Stepwise replacements in a minibinder against a NUDIX domain-containing protein

The target is a NUDIX domain-containing protein from Actinomycetota.

Target sequence: MSPLDRFVVVPAAYVFLLRDGVTGPEVLLQLRQGTGFMDGHWAAAAAGHVERGETAVDAARREAREEIGVDDLVLEFLTSMQRTRGGEPIDERIDFFFSARSWSGTPRIVEQAKAADLGWFPLSALPDPVVPHERRVLQGLIEGGLPPYTTNGFGDDDD

Starting binder sequence: DPDAKAARQIARLESLDDDDREFMVEYLYDEGREQGNPALLARLKAFLEENGESAAEREILEELQ

The predicted pose of the binder on its target:
Amino acid sequence: MSPLDRFVVVPAAYVFLLRDGVTGPEVLLQLRQGTGFMDGHWAAAAAGHVERGETAVDAARREAREEIGVDDLVLEFLTSMQRTRGGEPIDERIDFFFSARSWSGTPRIVEQAKAADLGWFPLSALPDPVVPHERRVLQGLIEGGLPPYTTNGFGDDDD
Amino acid sequence: DPDAKAARQIARLESLDDDDREFMVEYLYDEGREQGNPALLARLKAFLEENGESAAEREILEELQ
């Protein structure tokens, strides 16, 4: 039996940058374009796979530097999400979601071909559409009480 | 049906972002070798000849020569 007969999951880290706005807390989102996945949807300002040799925290910091040019994030863990869509190994995911309220640098689109826009939005008035599994986390932030472990695609939580 | 599955897996690569695509290219290469699936490997080779960009993808294409 080869190692690839085993069930595997692909780990990823997501970072929601938060700030206090005039009407309440705001989140920084990017509008995806030219990526091949969920283009035309608003998403976390930084996200990507956890690579060999790094933690999810390390990945969150690396992705923020690479995608929006910020450093020194003070990360707060929000939740984890195990996701499935069924079928392919890439559809078996474990996502670690973080927020940050402090960083150095000014957020900007580093790769113009991969993001059409970068903007601050009130948590009470998110743009439409947002990548669905990320929207669920943002909604949990609004409502409070995010559990440390959540799921997506296993039946009960896909209504 | 293994050949239909291989075709779907390769077609899916076009709808993945760079990180997801690289993961699946590596997975399909290892699966095709381990299970002896020459149709999958031939399809993967053709895809990479047209689309392979990352170092990992180019290394896999080289292995498929």
């Amino acid at each position: 039996m080869s190692p690839l007969d085993r069930f595997v999951v692909v780990p990823a880290a997501y970072v929601f940058l938060l700030r206090d706005g005039v009407t309440g807390p705001e989140v920084l989102l990017q509008l995806r374009q030219g990526t091949g996945f969920m283009d035309g949807h608003w998403a976390a300002a930084a996200a990507g796979h956890v690579e060999r040799g790094e933690t999810a925290v390390d990945a969150a910091r690396r992705e923020a530097r690479e995608e929006i040019g910020v450093d020194d994030l003070v990360l707060e863990f929000l939740t984890s999400m195990q996701r499935t869509r069924g079928g392919e190994p890439i559809d078996e995911r474990i996502d670690f979601f973080f927020s940050a309220r402090s960083w150095s640098g000014t957020p900007r689109i580093v790769e113009q071909a991969k993001a059409a826009d970068l903007g601050w939005f009130p948590l009470s008035a998110l743009p439409d559409p947002v990548v669905p599994h990320e929207r669920r986390v943002l909604q949990g932030l609004i409502e409070g009480g995010l559990p440390p472990y959540t799921t997506n695609g296993f039946g009960d939580d896909d209504d | 049906d293994p050949d239909a599955k291989a075709a779907r897996q390769i077609a899916r690569l076009e709808s993945l972002d760079d990180d997801d695509r690289e993961f699946m290219v590596e997975y399909l290469y290892d699966e095709g070798r381990e299970q002896g699936n020459p149709a999958l490997l031939a399809r993967l080779k053709a895809f990479l000849e047209e689309n392979g960009e990352s170092a990992a993808e180019r290394e896999i294409l080289e292995e498929l020569q």

Every structure and every binding outcome described here is predicted by computation, and none is measured.

Step 1 makes the replacements F23R and Y27R in helix 2 of the starting binder, where F23 rests against target V10, P89 and I90, and Y27 against target L4 and P89. The modelled interaction gets much weaker, so the starting design remains the incumbent, the best design so far. The variant cannot be placed reliably on the target, probably because charged side chains are poor substitutes for aromatic rings on this nonpolar surface.

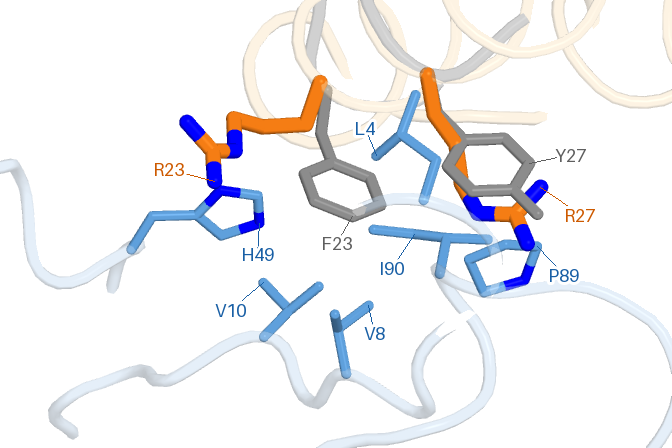
F23R and Y27R overlaid on the earlier pose near target L4, V10, P89 and I90, with old side chains gray, new ones orange and target residues blue. In every panel, a dashed line is a polar contact in that particular model; some don't hold up in repeat predictions, and the text doesn't count them.

Step 2 combines R12K in helix 1 with L16I and D17N in the following loop. Binder R12 forms a salt bridge with target D91, close to the like charge of target R85. L16 grazes target T35, G36 and I90, while D17 pairs with target R32 and leans on T35. The result is a far weaker modelled interaction, with no dependable binding pose. Shortening one charged side chain and neutralizing another may undermine both salt bridges, although the branched isoleucine could also disturb the loop.

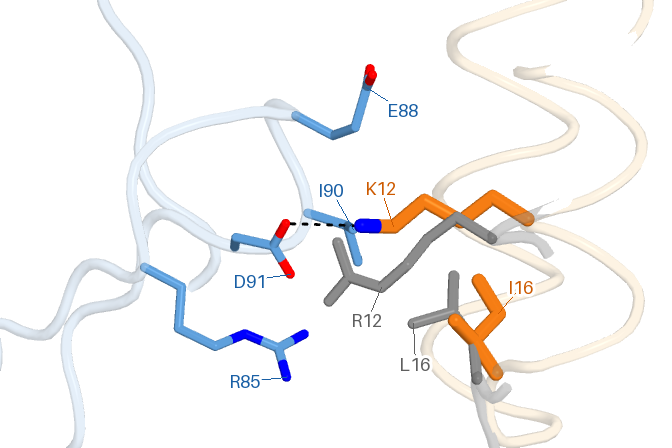
R12K and L16I with target R85, E88, I90 and D91.

Step 3 pairs L16V, at the same lightly engaged loop position, with D20Y in helix 2. Binder D20 hydrogen bonds to target H49, lies against I90 and forms a salt bridge with R93. The modelled interaction weakens sharply, and no reliable pose emerges. Tyrosine cannot supply the charge that complements target R93 and may be too large for the site, but its effect is not separated from that of the valine.

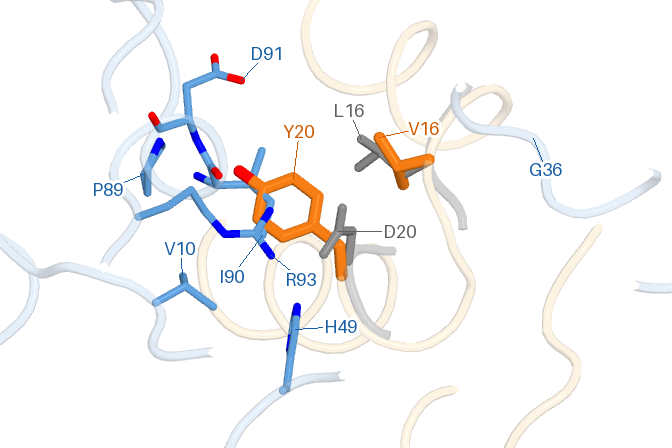
D20Y and L16V overlaid on the earlier pose near target H49, I90, D91 and R93.

Step 4 introduces Q9R in helix 1 and L28M in helix 2. Binder Q9 touches and hydrogen bonds to target E88, whereas L28 has no consistent contact. The modelled interaction gets stronger, and the variant becomes the incumbent. R9 now forms a salt bridge with target E88, which M28 only brushes. Elsewhere, binder M24 gains contact with that glutamate and binder E34 hydrogen bonds to target S2. The new charge pair is a plausible cause, though neither replacement is tested alone.

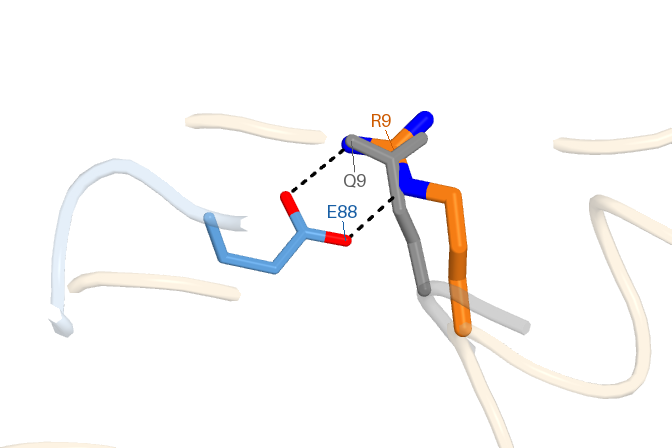
Q9R with target E88.

Step 5 makes Q35R in helix 2, where the glutamine only just reaches target L4. This strengthens the modelled interaction, and R35 joins R9 and M28 in the incumbent. The arginine lies against target L4 and forms a salt bridge with D5. Its long aliphatic stem and charged tip appear well matched to these adjacent nonpolar and acidic residues.

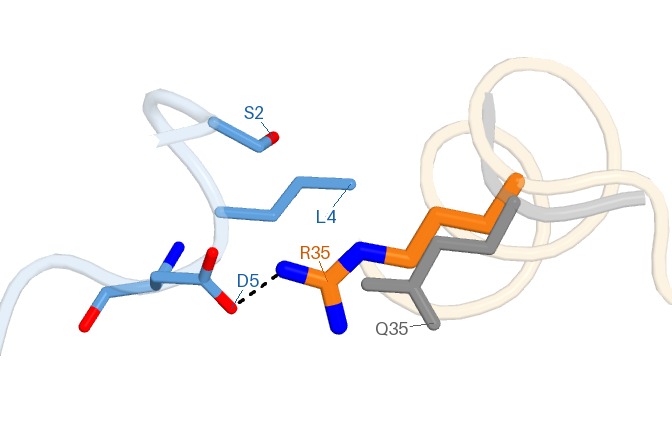
Q35R with target S2, L4 and D5.

Step 6 tests L16Y alone, at a loop leucine that in the incumbent sits against target I90. The modelled interaction becomes much weaker. Y16 keeps that contact and also touches and hydrogen bonds to target D91, while binder S15 gains a hydrogen bond to target R85. However, binder D17 and D18 lose their salt bridges with target R32 and K114, and binder D19 leaves target H49. The larger ring seems to win its contacts at the expense of the neighboring acidic stretch.

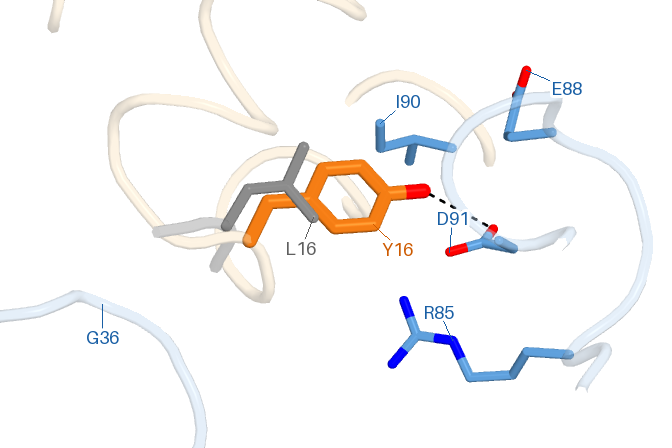
L16Y with target G36, R85, I90 and D91.

Step 7 combines L16Y with M24S in helix 2. Both original residues contact target I90, and M24 also covers target E88 and P89. The modelled interaction is weaker than the incumbent's. Y16 again engages target I90 and D91, and binder R12 and S15 gain hydrogen bonds to the target G86 backbone and R85, respectively. Binder D19 moves away from the like charge of target E63, but S24 scarcely reaches the target and D17 loses target R32. These losses may outweigh the gains, although the setback is smaller than with L16Y alone, so serine is not shown to be harmful in itself.

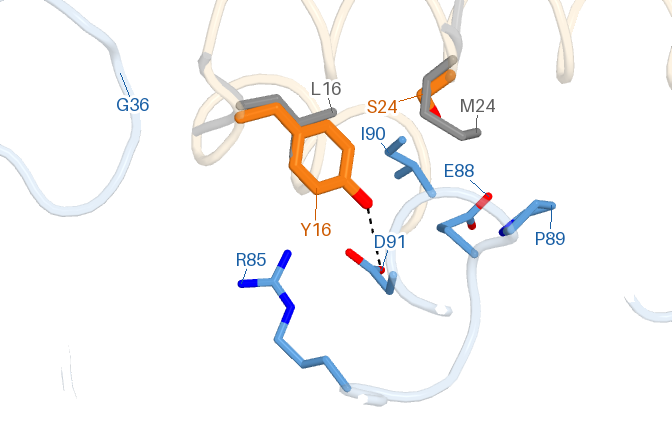
L16Y and M24S with target E88, P89, I90 and D91.

Step 8 brings together E14S in helix 1 and D18S and Y27M in helix 2. Binder E14 skims target G36, D18 pairs with target K114, and Y27 lies on target L4 and P89. A large weakening of the modelled interaction follows, and the binder's placement becomes uncertain. Removing both a salt-bridging charge and an aromatic ring is a likely reason, though their shares are unknown.

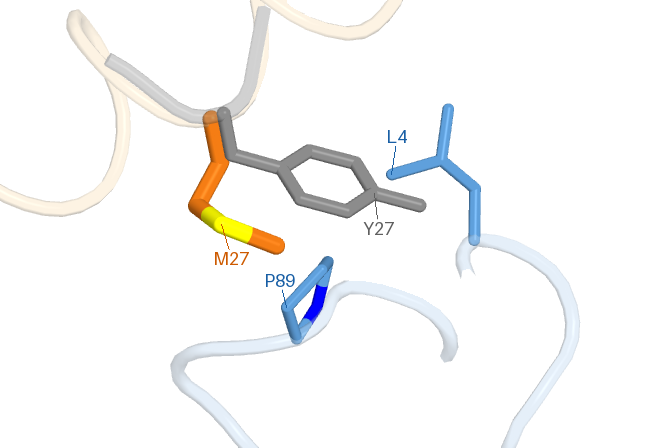
Y27M with target L4 and P89.

Step 9 makes S15E at the end of helix 1, where serine lightly touches target G36 and F37. The modelled interaction is essentially unchanged, and the incumbent stays. E15 forms a salt bridge with target R85, but the cost of desolvating and ordering these side chains may cancel the benefit.

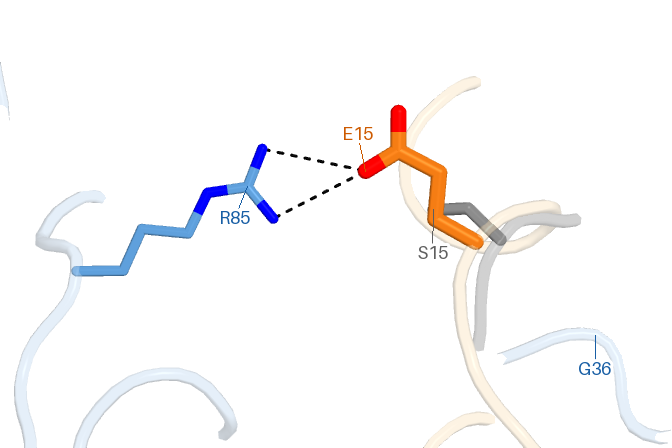
S15E with target G36 and R85.

Step 10 tests R9H, replacing the arginine that lies along target E88 and pairs with its charge. The modelled interaction gets far weaker. H9 keeps only a hydrogen bond to that glutamate, and binder M24 loses contact with it, although binder D30 settles against target L4. Histidine is shorter and mostly neutral, which suggests that reach, positive charge or both matter here.

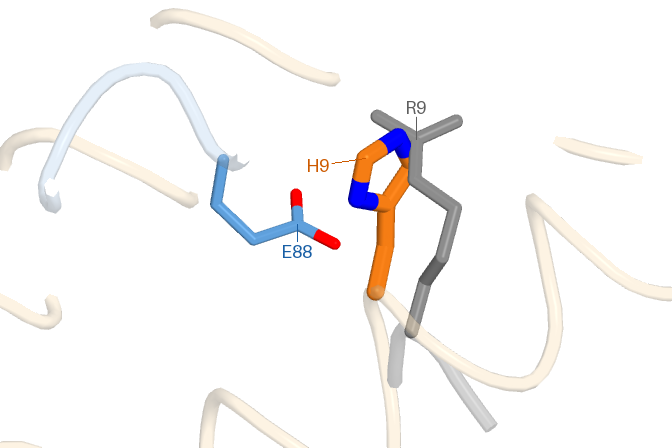
R9H with target E88.

Step 11 introduces D19Q and D30Y in helix 2. Binder D19 rests on target H49, near the like charges of target E51 and E63, and D30 grazes target L4. The strength of the modelled interaction holds about level, and neither replacement is kept. Q19 stays against target H49 and hydrogen bonds to its backbone and to target E63, while Y30 remains marginal. The contacts do not explain why this apparently better chemistry brings no gain.

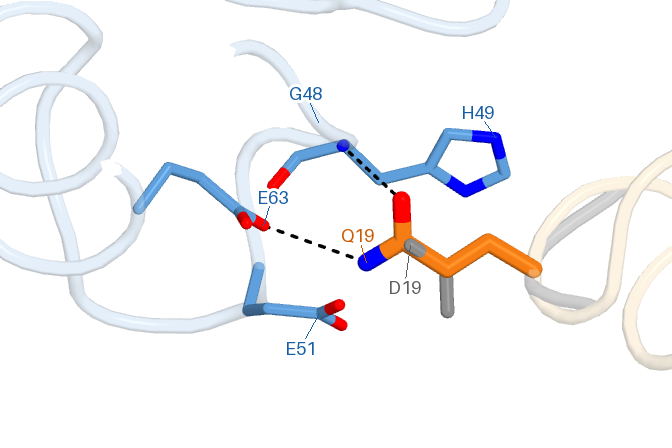
D19Q with target G48, H49, E51 and E63.

Step 12 makes Y27A and R35A. Both original side chains lie against target L4, with Y27 also reaching target P89 and R35 pairing with target D5. The modelled interaction weakens greatly. A27 retains a trace of contact with target P89, and A35 has no persistent partner. Together the alanines appear too short to cover the patch around target L4.

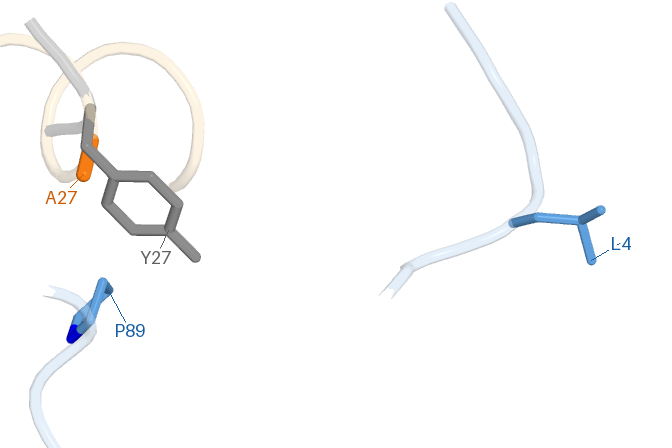
Y27A with target L4 and P89.

Step 13 combines D18E and E31H in helix 2, where D18 forms a salt bridge with target K114 and E31 brushes target L4. The modelled interaction gets weaker. E18 preserves the salt bridge, and H31 moves onto target L4 while binder Y27 loses its contact there. Histidine may displace a more useful partner, although a cost from the longer acid at position 18 cannot be excluded.

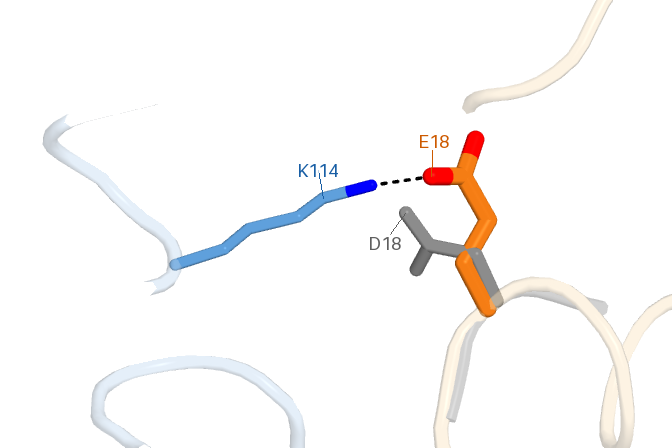
D18E with target K114.

Step 14 returns to the binder arginine paired with target E88, this time making R9I. The modelled interaction is much weaker, and no trustworthy pose is found. Isoleucine offers the glutamate neither a charge nor a side-chain hydrogen bond. Taken with the glutamine and histidine variants, this points to a preference for a long, positive residue.

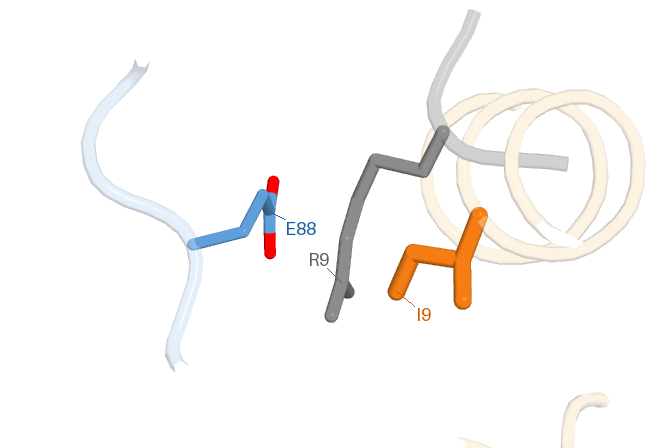
R9I with target E88.

Step 15 makes Y27E, D30T and E34N along helix 2. Binder Y27 contacts target L4 and P89, while E34 rests on the same leucine and D30 only skims it. The modelled interaction loses much of its strength. E27 holds only target P89, and T30 and N34 make glancing contacts with target M1 and S2, respectively. As in step 12, uncovering target L4 is a likely contributor.

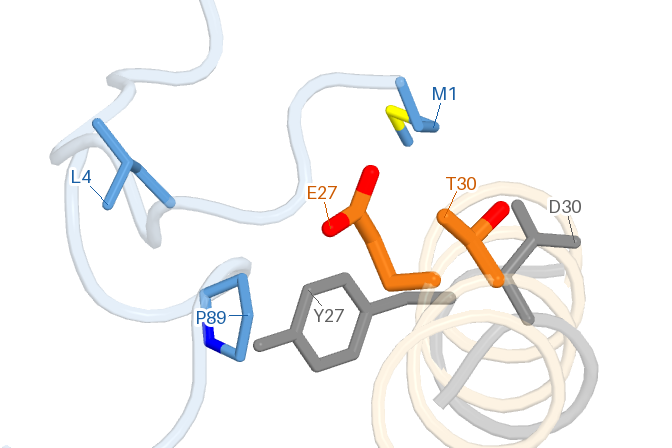
Y27E and D30T with target M1, L4 and P89.

Step 16 introduces D18E, D19L and E31L. In the incumbent, D18 pairs with target K114, D19 sits on target H49 near E51 and E63, and E31 lightly touches target L4. The outcome is a far weaker modelled interaction, without a credible pose. Leucine may suit the polar surroundings of position 19 poorly, but there are no dependable contacts with which to apportion the loss.

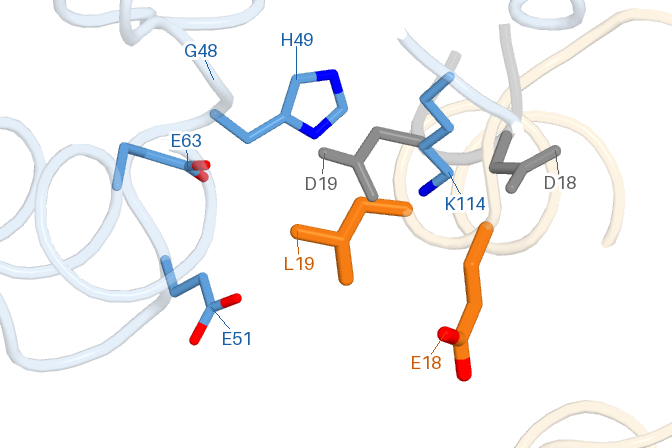
D19L and D18E with target H49, E51, E63 and K114.

Step 17 pairs D19K, at the aspartate resting on target H49, with F23W, at the ring covering target V10, P89 and I90. The modelled interaction weakens. K19 forms a salt bridge with target E63 but no longer lies on H49, and W23 keeps the phenylalanine's contacts while adding target V8 and H49. These mostly favorable changes do not account for the result.

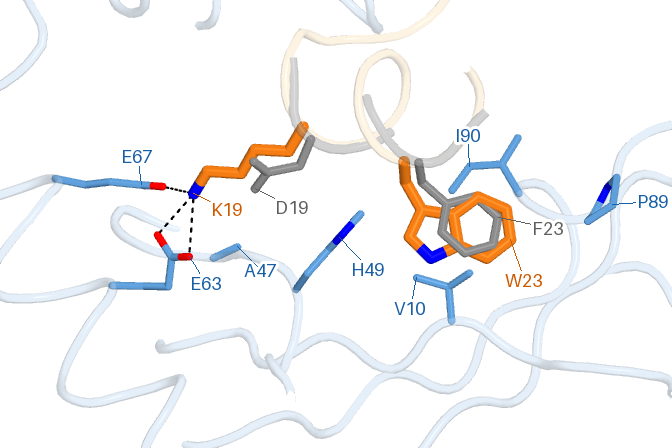
F23W and D19K with target V10, H49, E63, P89 and I90.

Step 18 combines L16Y, F23W and D30A. Binder L16 contacts target I90, F23 covers target V10, P89 and I90, and D30 grazes target L4. The modelled interaction gets stronger, and all three replacements enter the incumbent. Y16 lies against target I90 and D91 and hydrogen bonds to the latter, W23 extends to target V8 and H49, and A30 remains peripheral. Binder R12 also gains a hydrogen bond to the backbone of target G86. Unlike in step 6, binder D18 and D19 keep their target partners. The two larger rings, both touching target I90, may fit better together than apart, but a contribution from D30A cannot be ruled out.

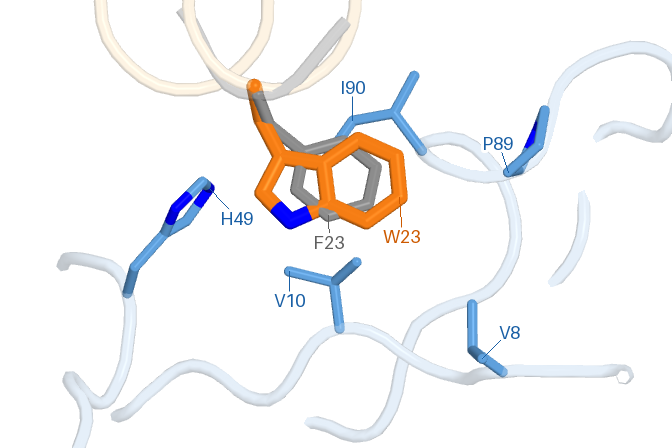
F23W with target V8, V10, H49, P89 and I90.

The design from step 18 is the best overall, carrying Q9R, L16Y, F23W, L28M, D30A and Q35R. Its interface is predicted with confidence, and its modelled interaction is much stronger than that of the starting binder.

Final binder sequence: DPDAKAARRIARLESYDDDDREWMVEYMYAEGRERGNPALLARLKAFLEENGESAAEREILEELQ

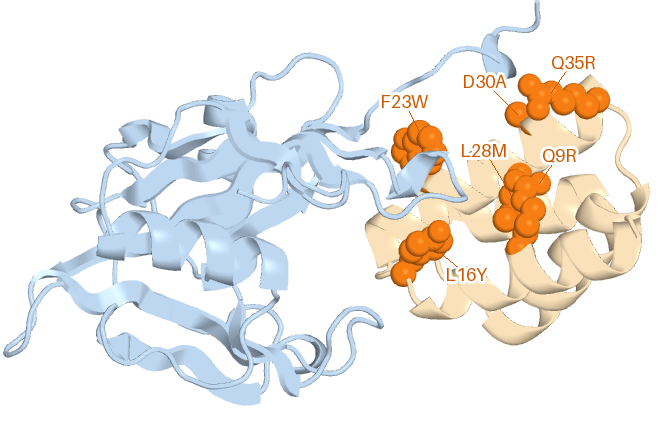
The final complex, with the target pale blue, the binder pale orange and the side chains that differ from the start shown as orange spheres.

For this target, the predictions favor large aromatic or nonpolar side chains over target L4, V10, P89 and I90. Aromatic rings at binder positions 23 and 27 supply much of this cover, alongside M24 and E34. Tryptophan at 23 and tyrosine at 16 are favored when introduced together with alanine at 30, whereas the tyrosine alone is strongly disfavored. Around this core, the predictions favor arginine at binder position 9 for target E88 and at position 35 for target L4 and D5. The best model also retains binder R12 against target D91, D17 against target T35, D18 against target K114, D19 against target H49, and D20 against target H49 and R93, although these positions are varied only in combinations.

The predictions disfavor histidine or isoleucine at binder position 9, as well as combinations that remove the ring at 27, put charge at 23 or place a bulky neutral residue at 20. Added polar contacts from positions 15 and 19 bring no predicted gain in the variants tried, so a new salt bridge or hydrogen bond is best judged together with what happens across the rest of the interface.